Client: A tyrosine on one of the target's helices lies amid the binder's strand and helix side chains, and I want to understand the site around it. The target is a rhodanese domain-containing protein from Nautiliaceae, possibly just one domain of it.

Target sequence: MLKYATPAGLKEIRTNIDEFLKLYKEDKAVLIDIRMPFEKKVWGLKFTIELSPEELEANLDKLPKDKLIVTACPGNGRSPYAAIYLKEKGFNAKYLEEGLIELMKKLKGAEAKNFLS

Starting minibinder, 92 residues: GIRDVRIEYFELSDDGELVLVARIRVFRDGGSEPVWAGRMTQDNVGIFDEEQEFLAEDPSDEESRALILRILKAMATAMRTLQARYEARLAQ

Folding the sequences together gives this model.
């Protein structure tokens, strides 16, 4: 478990926006927004599963065992540890390298409509 | 062993801007050096610094699993405190 909390280990448990979007459209991945509640009140991506770090443990039963679970925060400072935790609990988990801010920027305008269809 | 988690808060001035910092350190029982350390600010979260080292070479035991959860919860606690302190400073 702690082997993933190194620079080399972090590379093994990360994914990127392009890979995630492909898998999500194929119904093979979900995204967890692990930001705190006060952050989510300001903005968020409506297609995400919203679970703060404190909510994660109590809500494991709501997460799919047969899909890639991608954790995300605004950048990538928090999400790796959530991904490591989920891997320890038996999930296929990774964190989003670019973060929610870059994902939001990717999904503007027509890209947002195409993603949801 | 039980791991102690300490969160220390301080302020910095970066080019005239207020930066509130939380330094999170995790220790083994009775240890004087952390086994994990990280820093967070109200603007940046989850910053690795030179103190971020995982000294555990046996990652499979229950202590290692508990450590990850404690780090994650410590980050959440630090963020709440930083947010509250930042709001208090803005109200002044």
């Amino acid at each position: 478990m702690l082997k993933y909390a190194t620079p080399a280990g972090l590379k093994e448990i990360r994914t990127n926006i392009d890979e995630f979007l492909k898998l999500y459209k194929e119904d093979k991945a979900v995204l967890i927004d692990i930001r705190m509640p006060f952050e989510k009140k300001v903005w968020g991506l409506k297609f995400t599963i919203e679970l703060s770090p404190e909510e994660l443990e109590a809500n494991l039963d709501k997460l799919p065992k047969d899909k890639l679970i991608v954790t995300a925060c605004p950048g990538n400072g928090r999400s790796p540890y959530a991904a490591i935790y989920l891997k320890e609990k038996g999930f296929n988990a990774k964190y989003l390298e670019e973060g929610l801010i870059e994902l939001m920027k990717k999904l503007k305008g027509a890209e947002a409509k195409n993603f949801l269809s | 062993g039980i791991r102690d988690v300490r969160i220390e808060y301080f302020e910095l001035s970066d080019d005239g801007e207020l930066v509130l910092v939380a330094r999170i350190r995790v220790f083994r029982d009775g240890g004087s050096e952390p086994v994990w350390a990280g820093r967070m600010t109200q603007d940046n979260v989850g910053i690795f610094d030179e103190e971020q080292e995982f000294l555990a070479e046996d990652p499979s035991d229950e202590e290692s699993r508990a450590l990850i959860l404690r780090i994650l919860k410590a980050m959440a606690t630090a963020m709440r405190t930083l947010q509250a302190r930042y709001e208090a400073r803005l109200a002044q």

Consultant: That is the target's Tyr81. All structures and outcomes here are computed predictions, plausible but unverified by measurement. Each step mutates the best design so far, which we call the reference.

Client: The binder's Phe54, on strand 4, rests against the target's Leu2, Ala5 and Tyr81. Is F54L tolerated without loss of affinity?

Consultant: Yes, predicted affinity is about unchanged, so the starting design remains the reference. Leucine keeps only the Leu2 contact, suggesting that the ring is dispensable here.

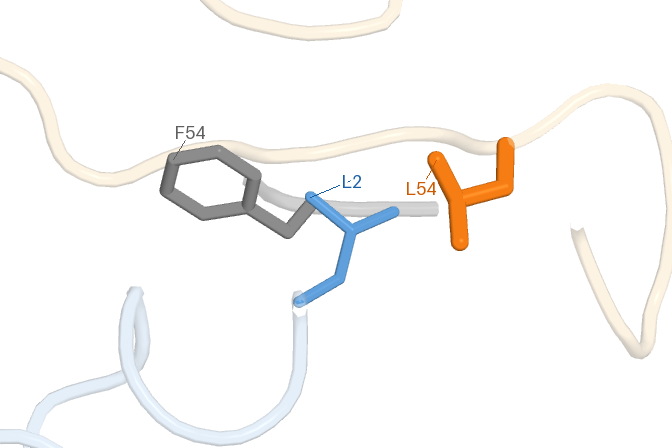
F54L beside target Leu2, with the old binder laid onto the new pose; the old side chain is gray, the new one orange and target residues blue. Here and below, any dashes link polar atoms that lie close in one sampled model; the text follows the consensus of the predictions, so the two can differ.

Client: On binder helix 1, Arg80 touches target Met36 and forms a salt bridge with Glu54. Is R80N likely to harm binding?

Consultant: No, it is predicted to be neutral. The shorter, uncharged asparagine only grazes target Met36 and Phe38, so the salt bridge seems to add little.

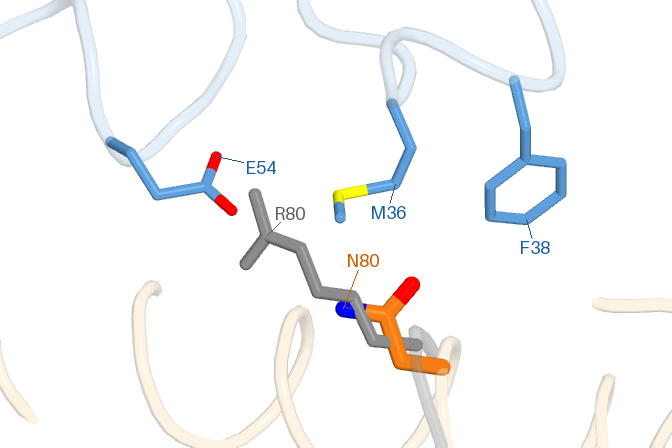
R80N with target Met36, Phe38 and Glu54.

Client: Val45, in a binder loop, leans on target Arg78. Would the binder bind better or worse after V45D?

Consultant: Neither, binding is expected to be similar. Aspartate could in principle pair with arginine, but it finds no lasting partner on the target.

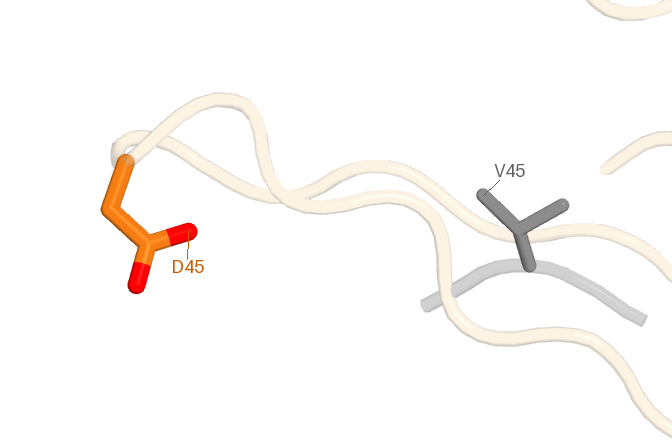
V45D, with the old binder laid onto the new pose.

Client: Leu69 on the binder's helix meets target Tyr85. Does L69M bind more poorly than the reference, as my colleague thinks?

Consultant: No, modelled binding is comparable. Methionine keeps Tyr85 and reaches target Glu57, while binder Ala76 loses target Glu54, perhaps an even trade.

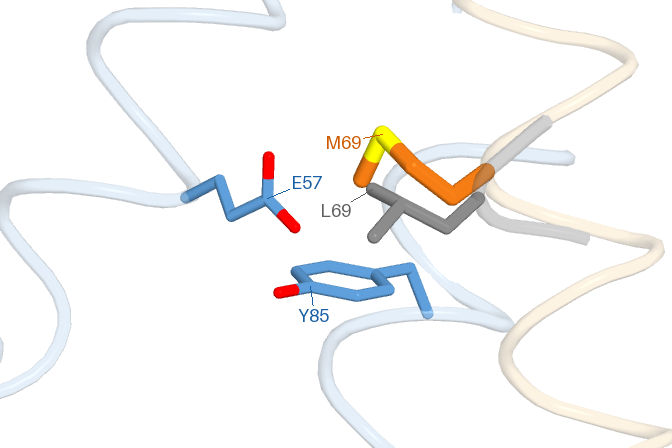
L69M with target Glu57 and Tyr85.

Client: Farther along that helix, Gln83 lies against target Phe38. In which direction does Q83M push binding?

Consultant: Nowhere; the prediction stays put. Methionine meets the same ring, and a flexible chain of similar size probably serves equally well.

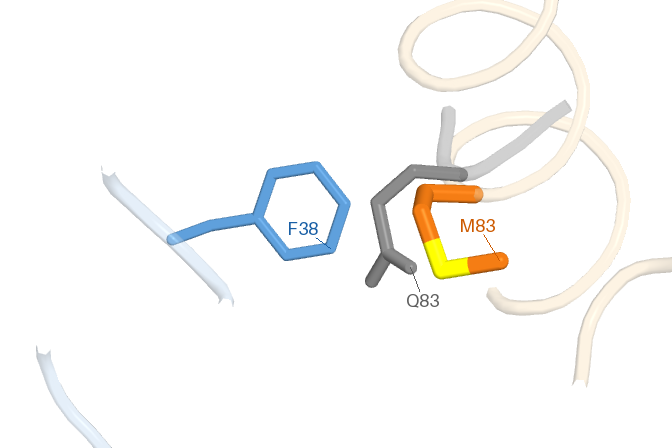
Q83M with target Phe38.

Client: The binder's helical Ile71 presses on target Tyr81. Would you expect I71E to loosen the hold?

Consultant: Yes, the predicted hold loosens greatly, and the binder can no longer be placed reliably. Glutamate probably puts a charge where the tyrosine ring needs a nonpolar neighbor, and shielding a charge from water is costly.

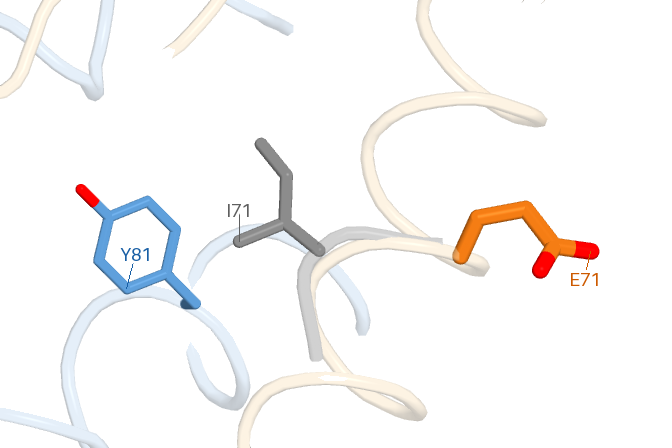
I71E near target Tyr81, with the variant laid onto the earlier design's pose.

Client: Ser64, early in the binder's helix, just brushes target Met1 and Leu2. Is S64Q tolerated?

Consultant: Yes, with computed affinity much the same. Glutamine contacts Leu2 and hydrogen-bonds to its backbone, but immobilizing a longer side chain may offset that gain.

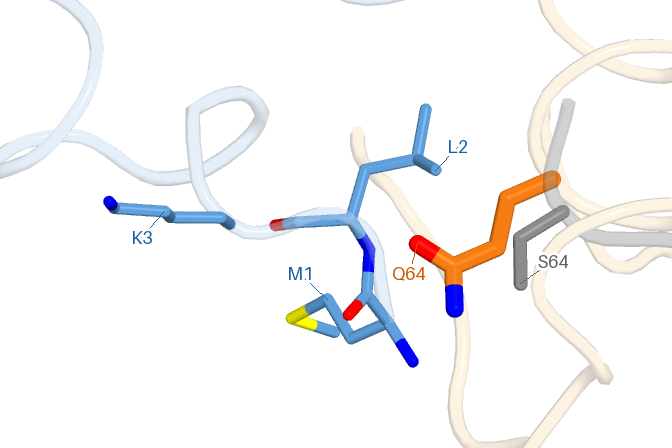
S64Q with target Met1, Leu2 and Lys3.

Client: Back at binder Phe54, which touches target Leu2, Ala5 and Tyr81, is F54P likely to be harmful?

Consultant: No, it is predicted to be neutral. Proline makes no consistent target contact and usually suits strands poorly, so the contacts do not explain this tolerance.

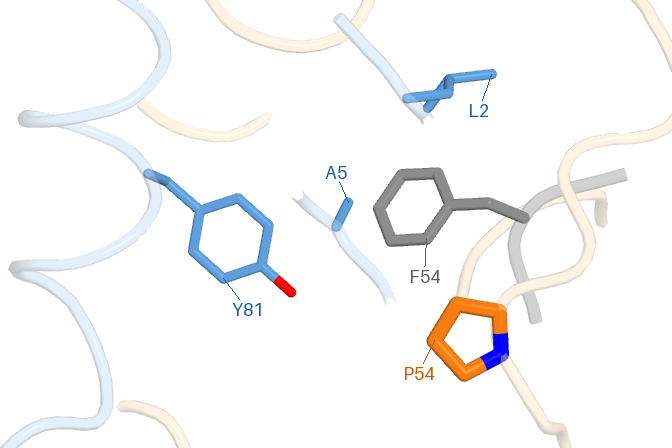
F54P with target Leu2, Ala5 and Tyr81.

Client: Binder Ser64 still skims target Met1 and Leu2. Would binding be better or worse after S64T?

Consultant: Far worse, by prediction, with no dependable binding arrangement. Since the larger glutamine fits, size alone is an unlikely cause. Threonine branches next to the backbone, which may strain the helix or crowd its neighbors. The starting design is still the reference.

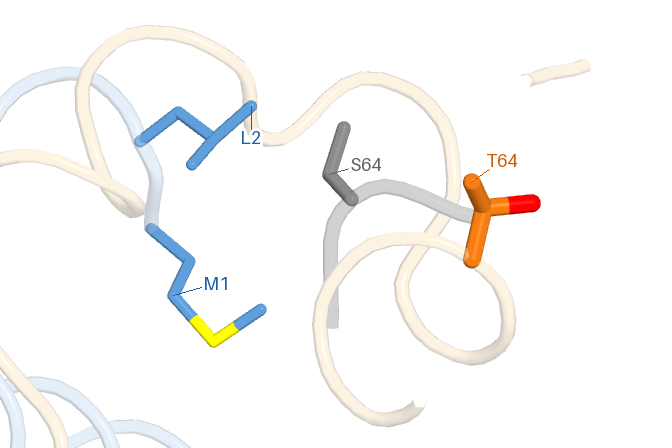
S64T near target Met1 and Leu2, with the variant laid onto the earlier design's pose.

Client: Asp61, near the start of the binder's helix, has no stable contact with the target. My colleague thinks D61E weakens binding. Is that true?

Consultant: No, it is predicted to bind more strongly, and D61E enters the reference. Glutamate grazes target Met1, and binder Leu69 gains contact with target Glu57. The charge is unchanged, so extra reach or glutamate's greater preference for helices may be responsible.

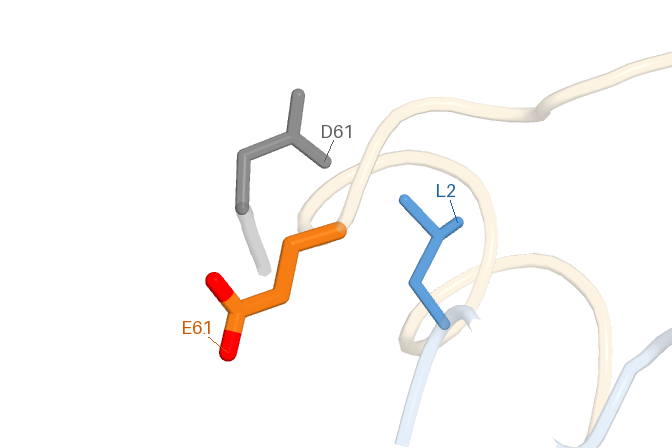
D61E with target Leu2.

Client: Gln52, on binder strand 4, makes only glancing contact with target Tyr81. Which way does Q52F push binding?

Consultant: Upward, in the prediction, so this mutation is carried forward too. Phenylalanine settles against target Gly77 and Tyr81, and binder Leu72 picks up target Tyr85. Glycine has no side chain, which probably leaves room for a flat ring beside the tyrosine.

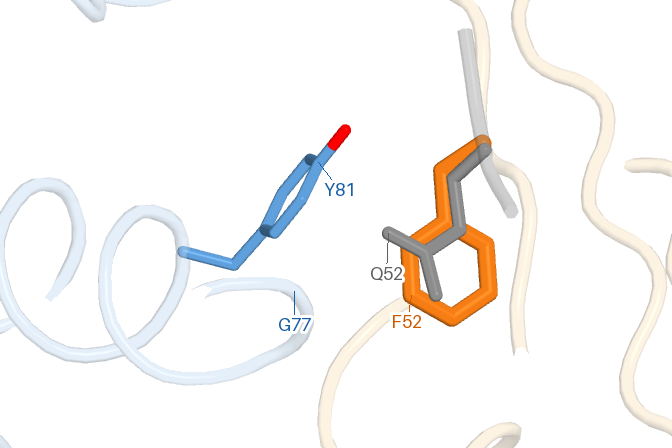
Q52F with target Gly77 and Tyr81.

Client: That helical Leu72 now nestles among target Pro53, Tyr81, Ala82 and Tyr85. Would you expect L72Y to loosen the hold?

Consultant: Yes, the modelled hold is much weaker, and no trustworthy placement emerges. A hollow that suits leucine is probably too tight for a rigid ring bearing a polar hydroxyl.

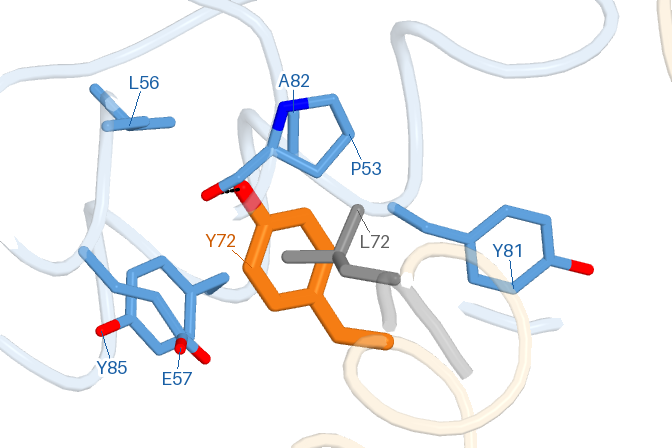
L72Y with target Pro53, Leu56, Glu57, Tyr81, Ala82 and Tyr85.

Client: Pro59, in the loop before the binder's helix, scarcely reaches target Leu2 in the reference. Is P59L tolerated without loss of affinity?

Consultant: Yes, and predicted affinity even improves greatly, making this the new reference. Leu59 forms a backbone-to-backbone hydrogen bond with target Met1. Proline restricts the backbone and lacks an amide hydrogen, so replacing it plausibly permits that pairing. The gain comes even though binder Ile68 loses target Tyr81 and binder Lys73 loses its salt bridge to target Glu57.

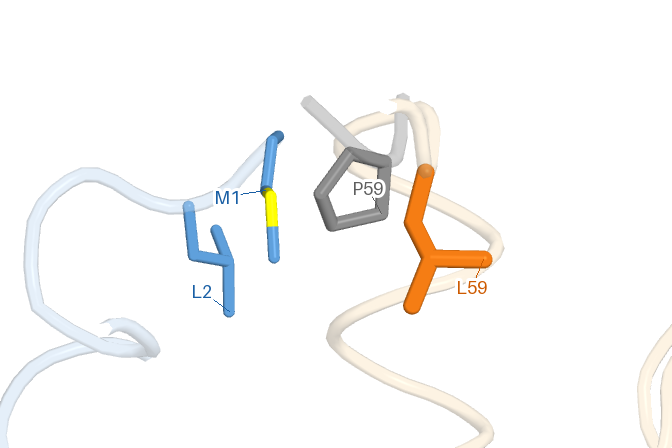
P59L with target Met1 and Leu2.

Client: With binder Leu59 bonded through its backbone to target Met1, is L59G likely to be harmful?

Consultant: Yes, it is predicted to be very harmful, so leucine stays. Glycine holds no steady contact. Binder Ser64 gains target Met1, but binder Glu50, Phe52 and Glu61 lose their packing against target Gly77, Arg78 and Leu2, respectively. Glycine has an amide hydrogen too, so removing proline seems insufficient; the loop may now be too flexible to hold the bond.

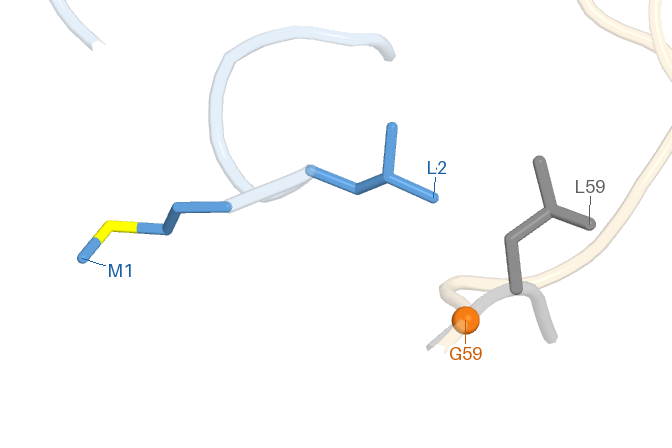
L59G with target Met1 and Leu2.

Client: Glu50, on binder strand 4, touches target Gly77 and Arg78 and forms a salt bridge with the arginine. Is binding better or worse after E50V?

Consultant: Worse, according to the prediction. Valine keeps only Gly77, while binder Phe52 loses Arg78 and binder Glu61 loses target Leu2. The charge pair probably helps seat this strand, and glutamate is retained.

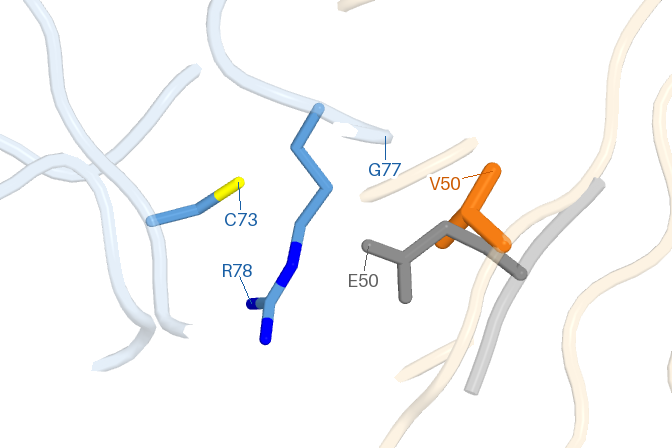
E50V with target Cys73, Gly77 and Arg78.

Client: Met75 on the binder's helix contacts target Pro53, Arg78 and Tyr81. My colleague expects M75I to bind more poorly. Do you agree?

Consultant: No, computed binding is comparable, and the reference stands. Isoleucine touches only Arg78, and binder Glu50 loses its packing against that arginine. The contacts do not explain why these losses cost so little.

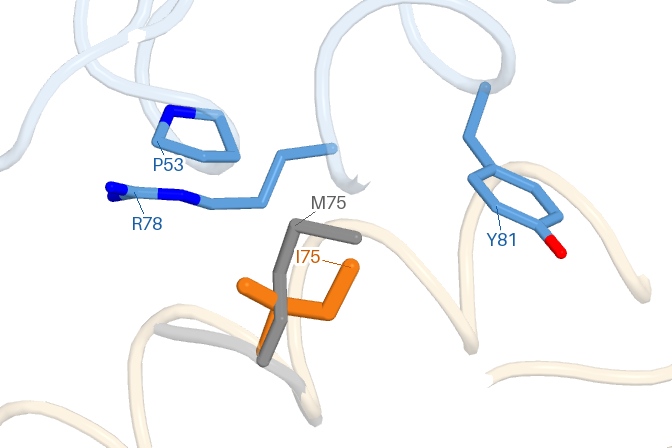
M75I with target Pro53, Arg78 and Tyr81.

Client: The binder's helical Gln83 still rests on target Phe38. Would you expect Q83W to loosen the hold?

Consultant: Yes, the predicted hold loosens sharply. Tryptophan also meets Phe38, but binder Phe52 loses target Arg78. Since methionine is tolerated in the starting design, the bulky ring may be shifting the binder, though the contacts hardly account for so large a drop.

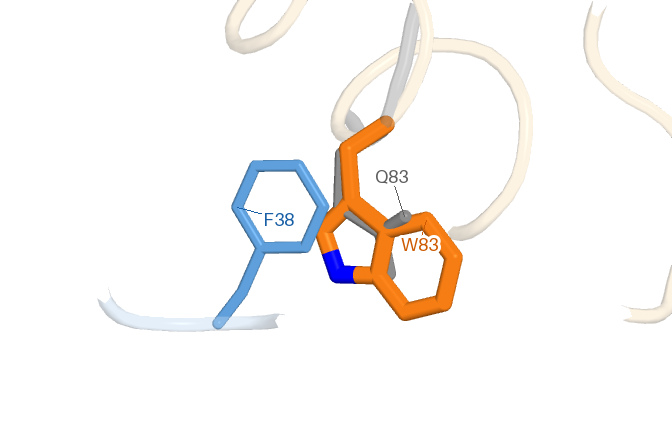
Q83W with target Phe38.

Client: Which design comes out best overall?

Consultant: The one carrying Q52F, P59L and D61E. It is predicted to bind far better than the start, with a confidently modelled interface.

Final sequence: GIRDVRIEYFELSDDGELVLVARIRVFRDGGSEPVWAGRMTQDNVGIFDEEFEFLAEDLSEEESRALILRILKAMATAMRTLQARYEARLAQ

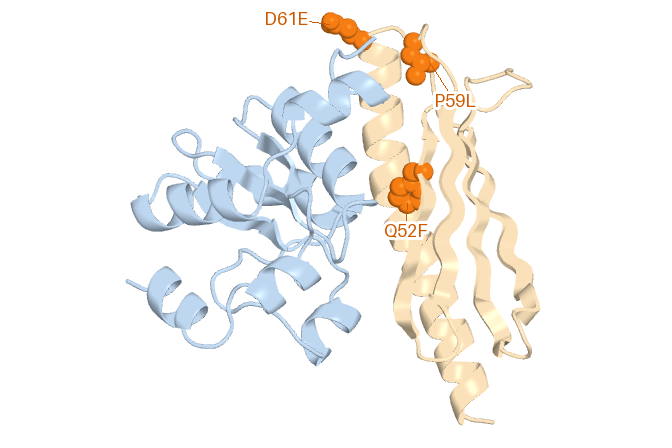
The final complex, with the target pale blue, the binder pale orange and side chains that differ from the start as orange spheres.

Client: What does this target want from a binder?

Consultant: The predictions favor a largely nonpolar surround for target Tyr81: the binder's aromatic Trp36 and Phe52 from the strands, and aliphatic Ile71 and Leu72 from the helix. Trp36 also hydrogen-bonds to the tyrosine, though no step tests its importance. Nearby, they favor an acidic Glu50 on the binder opposite target Arg78.

At the target's Met1 and Leu2, they favor binder Leu59 with its backbone hydrogen bond, glutamate over aspartate at 61, and serine or glutamine at 64. Binder positions 45, 54, 69, 75 and 80 accept the replacements tried without predicted gain, and position 83 suits a slender glutamine or methionine against target Phe38.

In the binder, the predictions argue against a negative charge at 71, bulky rings at 72 or 83, threonine at 64, proline or glycine at 59, and giving up the acid at 50.